The surface this binder covers is built mostly from beta strands, with bordering loops and a little helix, and it mixes aromatic and aliphatic side chains with polar and positively charged ones. It belongs to a regulatory protein from Thermotogaceae, of which the sequence below may be a single domain. The binder is a nanobody (VHH) of 124 residues.

Target sequence: MFIQITRGVFVNKDRVKAVIPLNSVMAKQMREAANFSNKTLNLTYGAQARTVVITDSGHVFLLGEKVNKVRQKLLKKKEQDQQSH

Starting nanobody: QVQLQESGGGLVQPGGSLRLSCAASGFTFSDAAMSWVRQAPGEGREWVSDIYWGVGIKFYADSVKGRFTIARDNVKNTLYLLMDSLKSDDTAVYYCARLRNPNVPPGTGGIAHWGQGTQVTVSS

The two are predicted to dock like this:
């Protein structure tokens, strides 16, 4: 199920393992591993990075939005961006 | 070695739907960032949509948002563009493309490989 997590960006929420603050120990470890394997994408568009999204394939991406806002978008089961049943 | 072959184009009435496919070979599809780009007669090439990696992070041009859906099948190494609510302005040759760098945002890197294109015509 794809949801809009920031302007113009859609992600399959079922592939998201974690949404964590940039300056956590886990985020640093996961970002370093992902950078080494060329599995990163910076989607902050010039803003200060605040949130790291970790996927089940080891790919990670960075967002400028606050962690709580990103978690709210990814934890909603029925966002109105695709379907409402 | 790298091959991108589009199919599924054709003639459709306004309001109609089409599904484009792009069969990919010669590279690791699940690691790639893939793109649809279109070119109307007498116009430059216009970006339509990107999808990044096997997990499938999606991006759309404003002109197609809500009407087009990009998708991928990593088992079949196939990229799709599902087009609904077609308008005459959507008439173009649609190209499948592989981005050179799958680790930069859309529009900041170049294209590594282009497909041959498939014609979509939305009749008046």
């Amino acid at each position: 199920m794809f949801i809009q997590i920031t302007r113009g960006v859609f992600v399959n929420k079922d592939r998201v393992k974690a949404v964590i603050p940039l300056n956590s120990v886990m985020a640093k470890q996961m970002r370093e591993a992902a950078n080494f394997s060329n599995k990163t994408l910076n989607l902050t568009y010039g803003a200060q990075a605040r949130t790291v999204v970790i996927t089940d394939s080891g790919h990670v991406f960075l967002l400028g939005e606050k962690v709580n806002k990103v978690r709210q978008k990814l934890l909603k089961k029925k966002e109105q961006d695709q379907q409402s049943h | 070695q790298v091959q991108l072959q589009e199919s599924g184009g054709g003639l459709v009435q306004p309001g109609g739907s089409l599904r484009l496919s792009c069969a990919a070979s010669g590279f690791t599809f699940s690691d790639a960032a893939m793109s649809w780009v279109r070119q109307a007669p007498g116009e430059g090439r216009e970006w339509v949509s990107d999808i990044y990696w096997g997990v499938g992070i999606k991006f759309y041009a404003d002109s197609v948002k809500g009407r087009f859906t990009i998708a991928r099948d990593n088992v079949k190494n196939t990229l799709y563009l599902l087009m609904d609510s077609l308008k005459s302005d959507d008439t173009a040759v649609y190209y499948c493309a592989r981005l050179r760098n799958p680790n930069v945002p859309p529009g900041t890197g170049g294209i590594a490989h282009w497909g041959q294109g498939t014609q979509v015509t939305v009749s008046s």

Residues are numbered sequentially along each chain, without an antibody numbering scheme. Every structure here, and every gain or loss, is a computational estimate rather than a measurement.

At the start, the nanobody's CDR2 loop supplies most of the contact, helped by framework Tyr60 and CDR3 Asn103. Each design makes one or more swaps in the parent sequence, meaning the best nanobody so far.

V55D, in CDR2, scores far below the parent sequence. Binder Val55 rests against target Arg15, so an aspartate might seem a natural partner, but the design has no reliable predicted pose. A nearby opposite charge does not guarantee a salt bridge.

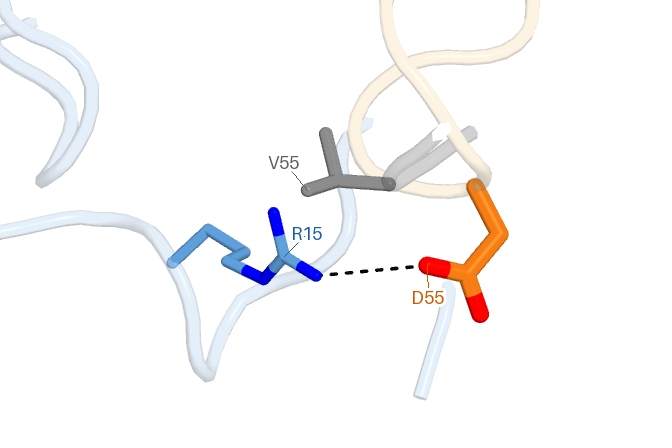
V55D beside target Arg15, with the old binder laid onto the new pose, the old side chain gray, the new one orange and the target blue. In every panel, a dashed line is a polar contact in that particular model; the text goes by what most predictions agree on, which may be fewer bonds.

V55D+R100V also makes the modelled interaction much weaker. The added swap removes a charge from binder Arg100, a CDR3 residue with no consistent target contact. The nanobody's placement stays uncertain, so R100V does not rescue the aspartate.

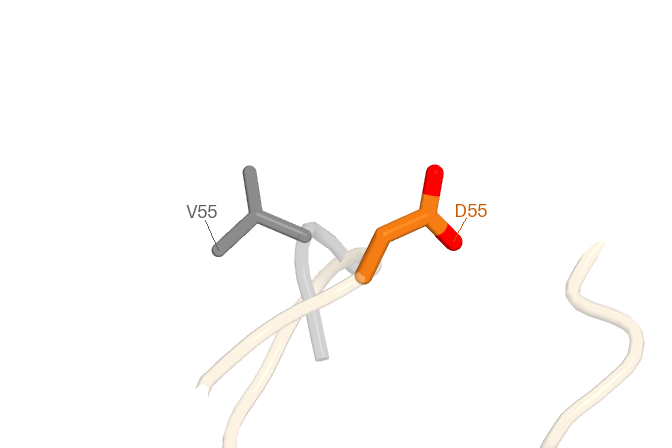
The V55D swap of V55D+R100V, with the old binder laid onto the new pose.

With W53L, the design falls far below its parent. Binder Trp53, in CDR2, spreads across target Lys39, Thr40, Leu41 and His59. Leucine is hydrophobic too, but probably too small to replace that broad ring, and no dependable complex emerges.

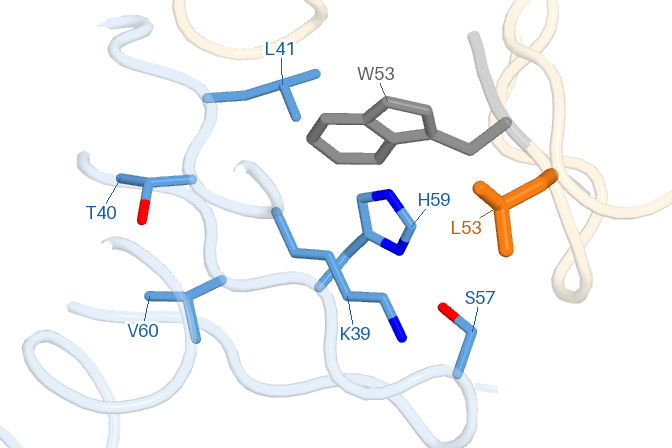
W53L among target Lys39, Thr40, Leu41, Ser57, His59 and Val60.

Y52G+P105Y weakens the modelled interaction greatly. In CDR2, Tyr52 loses the ring that lies against target Leu41. In CDR3, a bulky ring replaces Pro105, which only grazes target Leu41, Asn42, Leu43 and Tyr45. The pose becomes uncertain, and either swap could be responsible.

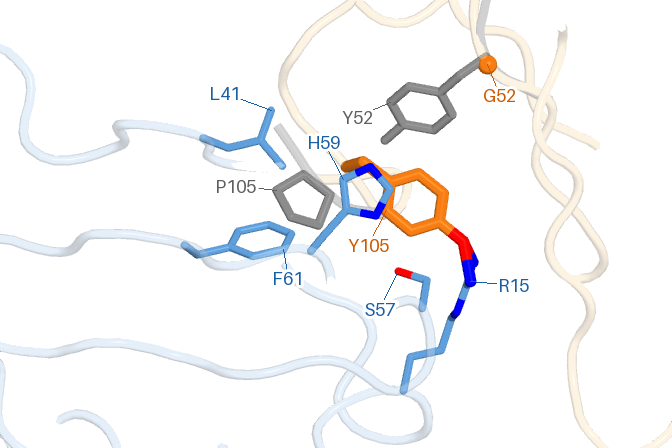
Y52G+P105Y with target Arg15, Leu41, Ser57, His59 and Phe61, the old binder laid onto the new pose.

W53H+I57R scores far lower than the parent. Binder Trp53 becomes a smaller, more polar ring, while binder Ile57, which touches target Phe61, becomes long and charged. Both swaps plausibly erode hydrophobic contact, but there is no trustworthy pose to inspect, and their effects cannot be separated.

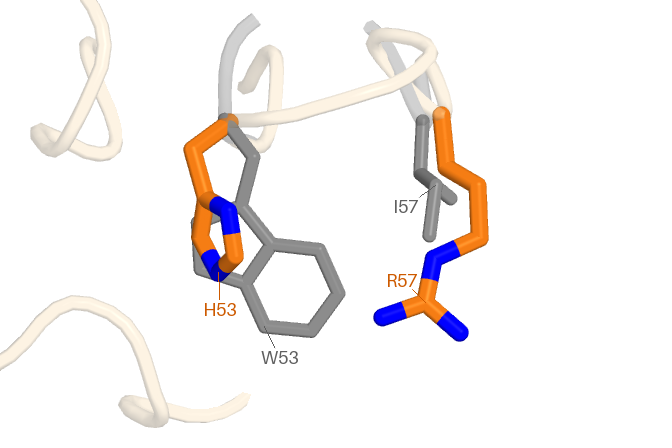
W53H+I57R, with the old binder superposed on the new pose.

Under P105L+A112D, the modelled interaction gets much weaker. Leucine removes the backbone constraint of binder Pro105, and aspartate adds charge at Ala112, a CDR3 position without a steady target partner. The parent's light contacts here do not explain why a well-defined pose is lost.

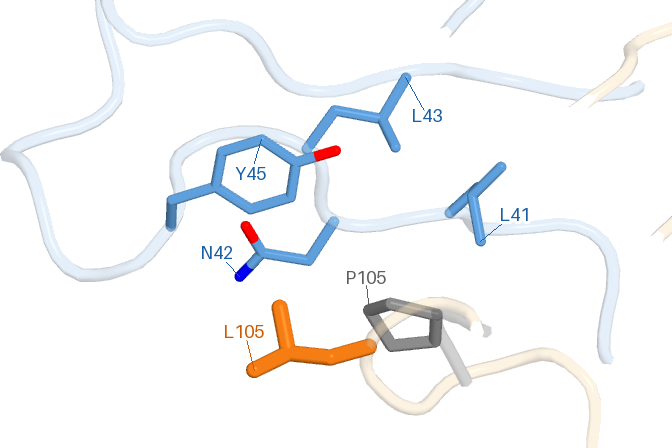
The P105L swap of P105L+A112D near target Leu41, Asn42, Leu43 and Tyr45.

W53G scores far below the parent sequence. Glycine deletes the side chain that covers target Leu41, His59 and their neighbours, and it gives the backbone more freedom. As with leucine, the nanobody finds no settled position, which suggests that it relies on the tryptophan as an anchor.

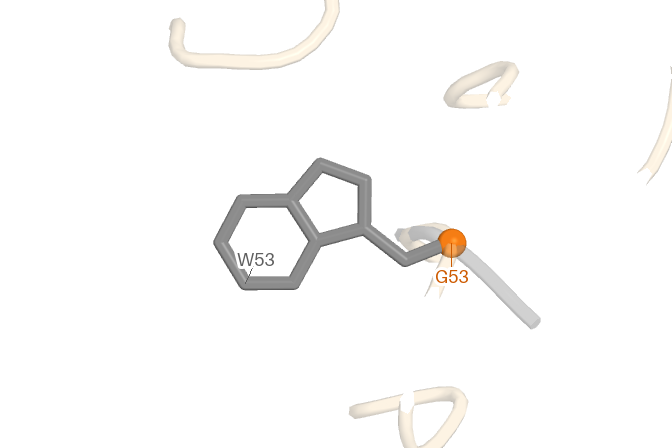
W53G, with the old binder laid onto the new pose.

V55Y leaves the modelled interaction much weaker. A large aromatic group replaces the compact valine beside target Arg15, and the arrangement of the complex becomes doubtful. Since aspartate also fails in this parent, bulk alone seems an incomplete explanation.

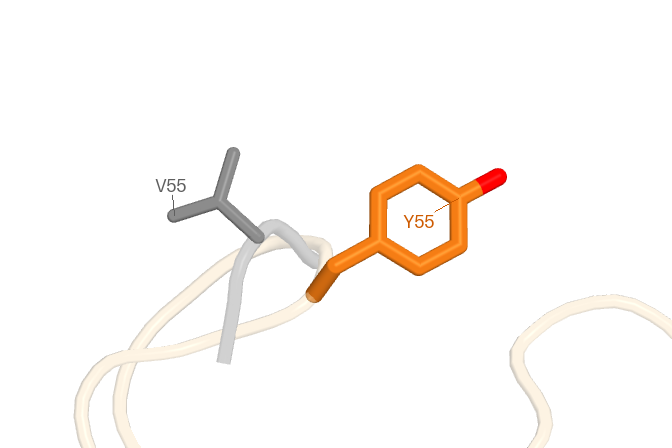
V55Y, with the old binder overlaid on the new pose.

P105W comes in far below the parent. Tryptophan offers much more surface to the target stretch from Leu41 to Tyr45, yet yields no credible pose. This swap isolates binder position 105, and it suggests that proline's compactness or rigidity matters more than its faint contacts imply.

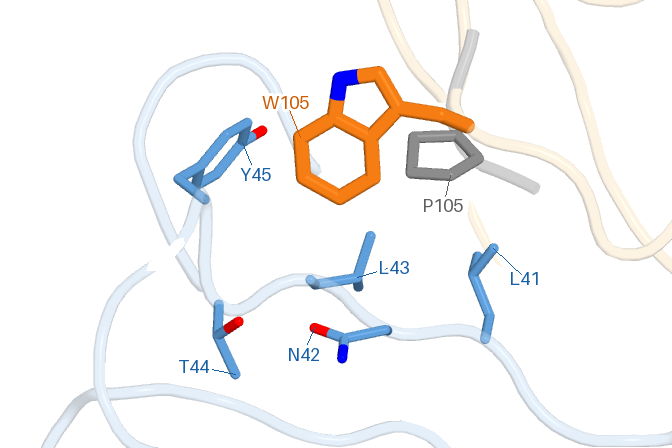
P105W alongside target Leu41, Asn42, Leu43, Thr44 and Tyr45.

G56L scores above the parent sequence. Binder Gly56, in CDR2, merely brushes target Phe2 and Phe10. Leucine instead nestles among target Arg15, Thr55, His59 and Phe61, and its backbone hydrogen-bonds to the backbone of target Asn12. Binder Trp53 also gains contact with target Phe61. The likely benefit is that leucine fills a partly hydrophobic hollow that glycine leaves empty, while seating the loop against a target strand. G56L is carried forward.

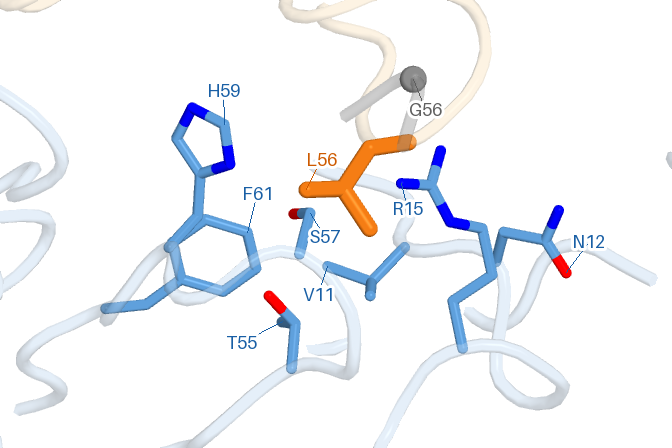
G56L among target Val11, Asn12, Arg15, Thr55, Ser57, His59 and Phe61.

On this new parent, K58M makes the modelled interaction much weaker. Binder Lys58, in CDR2, lies against target Phe2 and shares a backbone hydrogen bond with target Phe10. Methionine keeps both and adds nonpolar contact with Phe10, so the contacts do not explain the drop. Losing the positive charge may matter.

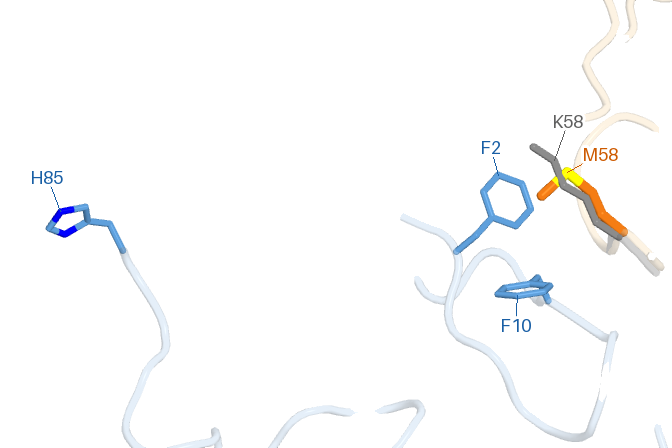
K58M with target Phe2, Phe10 and His85.

W53L, now in the presence of Leu56, again scores far below its parent. Here binder Trp53 covers target Leu41, His59 and Phe61, and without it the nanobody cannot be placed reliably. The added grip at position 56 apparently does not make the large ring dispensable.

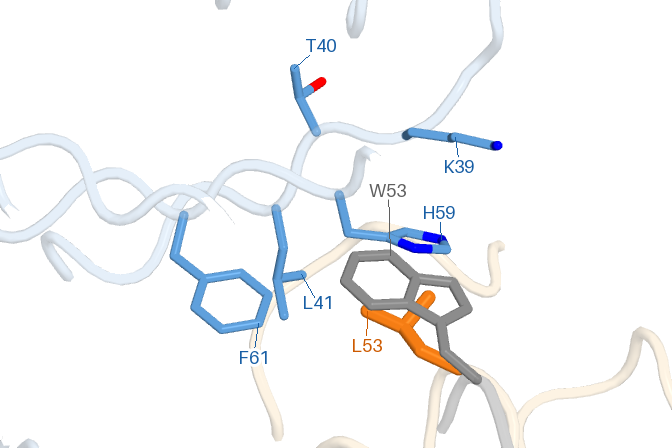
W53L near target Lys39, Thr40, Leu41, His59 and Phe61.

V55D, now in the presence of Leu56, makes the modelled interaction stronger. In this parent, binder Val55 only skims target Phe2, Asn12 and Arg15. Aspartate forms a salt bridge with Arg15 and hydrogen-bonds to Asn12 through both backbone and side chain. The backbone of binder Trp53 also gains a hydrogen bond to target Arg15.

The same swap is very damaging in the starting sequence, and the two parents differ only at position 56. A reasonable inference is that Leu56 holds the loop where the carboxylate can reach partners that repay the cost of shedding its water. The parent sequence now carries V55D+G56L.

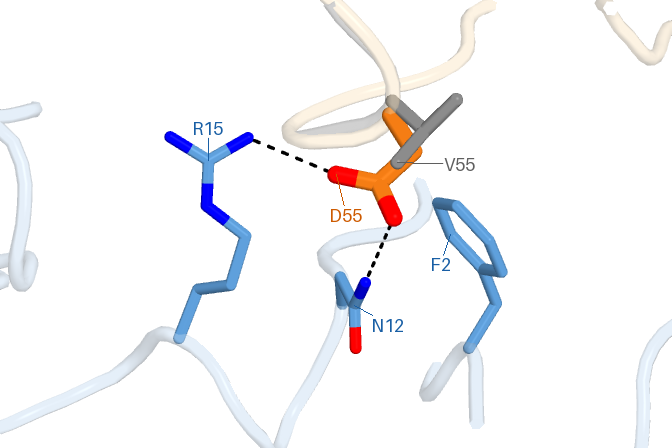
V55D with target Phe2, Asn12 and Arg15.

W53Q scores below this parent. Glutamine preserves the backbone hydrogen bond to target Arg15 and still touches target His59, but gives up the tryptophan's contacts with target Leu41 and Phe61. The backbone bond survives a change of side chain, whereas spanning that hydrophobic patch seems to require a broad ring.

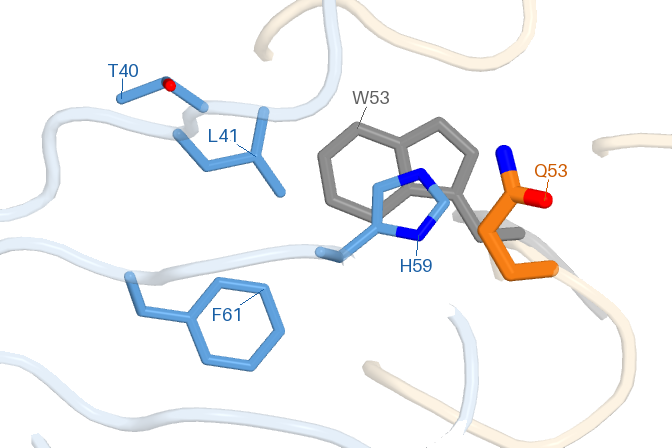
W53Q beside target Thr40, Leu41, His59 and Phe61.

With K58F, the modelled interaction gets weaker. In this parent, binder Lys58 also forms a salt bridge with target Asp81. Phenylalanine loses that bridge, keeps the contact with target Phe2 and the backbone bond to target Phe10, and adds packing against Phe10. Binder Asn103 gains a hydrogen bond to the backbone of target Thr40. Both hydrophobic replacements of Lys58 thus add packing and still lose. Charge may be preferred here, although the bridge is not seen in every parent and is unlikely to be the whole reason.

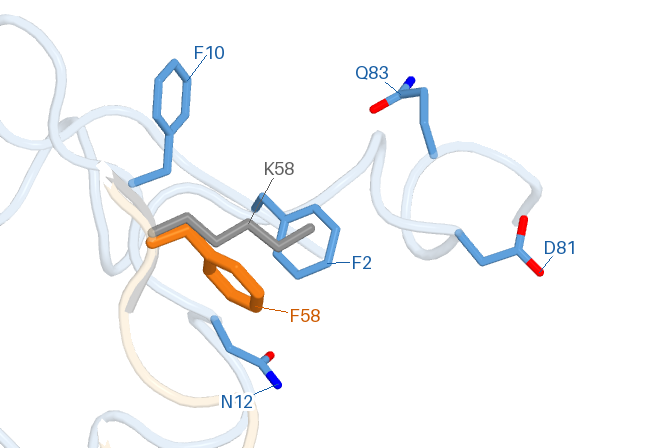
K58F among target Phe2, Phe10, Asn12, Asp81 and Gln83.

G107F+T108N scores above the parent sequence. Neither CDR3 position has a lasting contact with the target, before or after. Elsewhere, contacts actually disappear: binder Tyr52 no longer leans on target Leu41, nor binder Phe59 on target Leu43, nor binder Asn103 on target Asn38. The contacts therefore do not explain the gain. A change in the shape of CDR3 is possible, but neither swap can be credited alone. Both join V55D+G56L in the parent sequence.

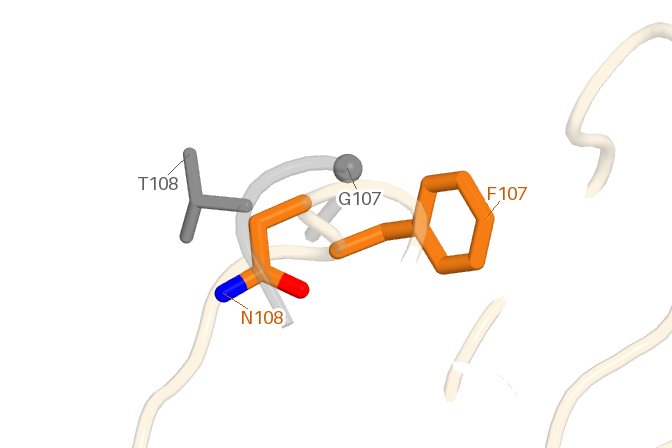
G107F+T108N, with the old binder laid onto the new pose.

L56F sharply weakens the modelled interaction. Binder Leu56 sits between target Arg15, Thr55, His59 and Phe61, and with phenylalanine there the complex has no clear predicted arrangement. The hollow is probably too tight, or unsuitably shaped, for a rigid aromatic ring.

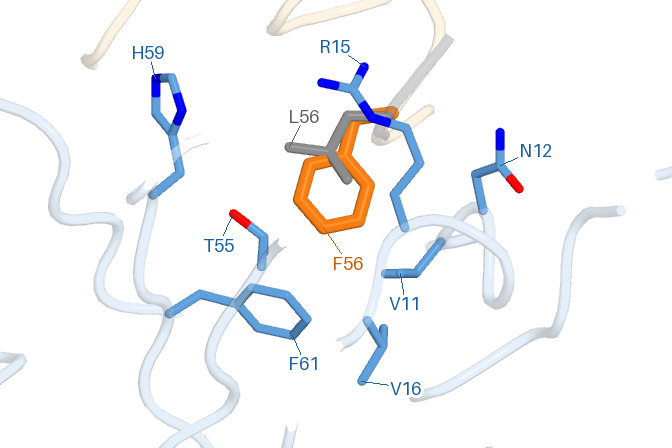
L56F with target Val11, Asn12, Arg15, Val16, Thr55, His59 and Phe61.

L56I scores far below the parent as well. Isoleucine retains the backbone bond with target Asn12 and contact with target Arg15 and Phe61, but loses target Thr55 and His59. Binder Trp53 also loses its backbone bond to Arg15, while binder Phe59 regains target Leu43. Leucine and isoleucine are the same size, so the difference points to shape: branching next to the backbone seems to fill this hollow less well.

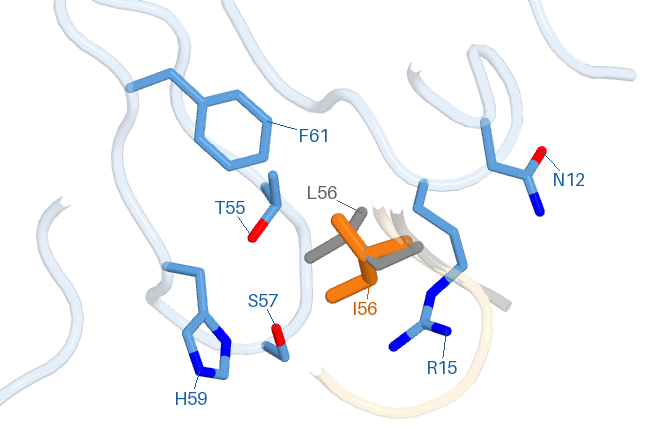
L56I among target Asn12, Arg15, Thr55, Ser57, His59 and Phe61.

After I57M, the modelled interaction is much weaker. Binder Ile57 fits against target Val9, Val11 and Phe61. Methionine keeps Phe61 but trades both valines for target Leu41. Binder Lys58 regains its salt bridge with target Asp81, and binder Lys65 is no longer close to the like charge of target Arg7, yet these apparently helpful changes do not compensate. Isoleucine's branched shape, which suits beta structure, probably matches the valines better than a flexible methionine does.

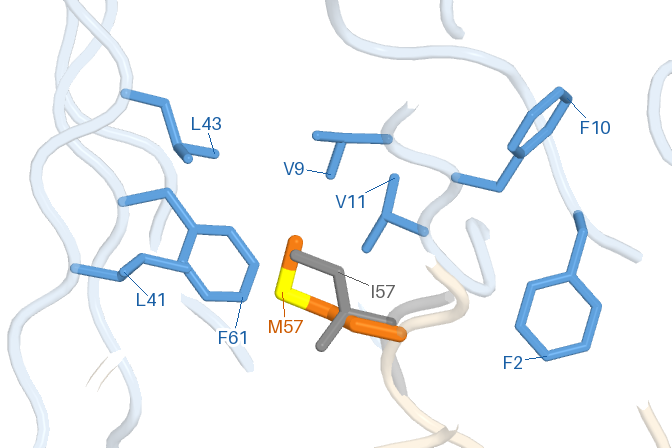
I57M near target Phe2, Val9, Phe10, Val11, Leu41, Leu43 and Phe61.

The best design overall carries V55D+G56L+G107F+T108N. It scores far above the starting nanobody, and its interface is predicted with confidence.

Final nanobody: QVQLQESGGGLVQPGGSLRLSCAASGFTFSDAAMSWVRQAPGEGREWVSDIYWGDLIKFYADSVKGRFTIARDNVKNTLYLLMDSLKSDDTAVYYCARLRNPNVPPFNGGIAHWGQGTQVTVSS

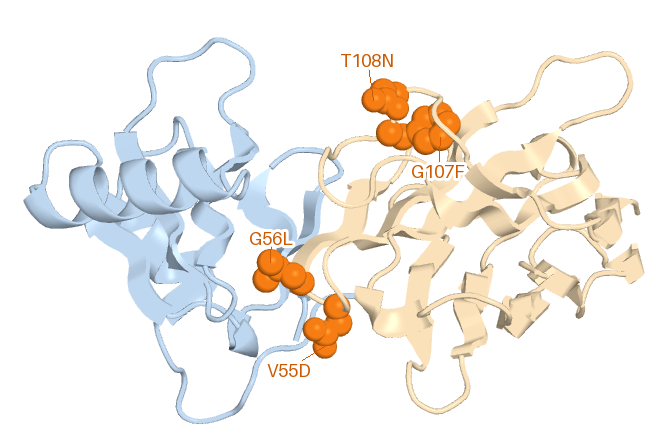
The whole final complex, with the target pale blue, the binder pale orange and the side chains of V55D+G56L+G107F+T108N as orange spheres.

Against this target, the predictions favor a binder that runs CDR2 and the adjoining framework along the target's backbone, with hydrogen bonds from binder Leu56, Lys58 and Tyr60 to target Asn12, Phe10 and Gly8, respectively. The hydrophobic centre gathers around target Phe61. Binder position 53 calls for tryptophan's broad ring, which also covers target Leu41 and hydrogen-bonds to target His59. Position 56 calls for leucine, reaching target Thr55 and His59, and position 57 for isoleucine against target Val9 and Val11.

Around that centre, the predictions favor aspartate at binder position 55, paired with target Arg15 and Asn12, provided Leu56 is present. They also favor keeping lysine at 58 and proline at 105, which ends up against target Leu41. Binder Phe59 touches target Val9 and binder Asp62 forms a salt bridge with target Arg7, though no swap tests either. The binder's Phe107 and Asn108 are favored as a pair, without steady contacts of their own.

The swaps to avoid, on these predictions, are smaller side chains at 53, an aromatic or beta-branched residue at 56, methionine at 57, hydrophobic replacements at 58 and bulk at 105. Side-chain shape appears to matter more on this surface than added hydrophobic area, and a charge pair is predicted to help only when the neighbouring residues support it.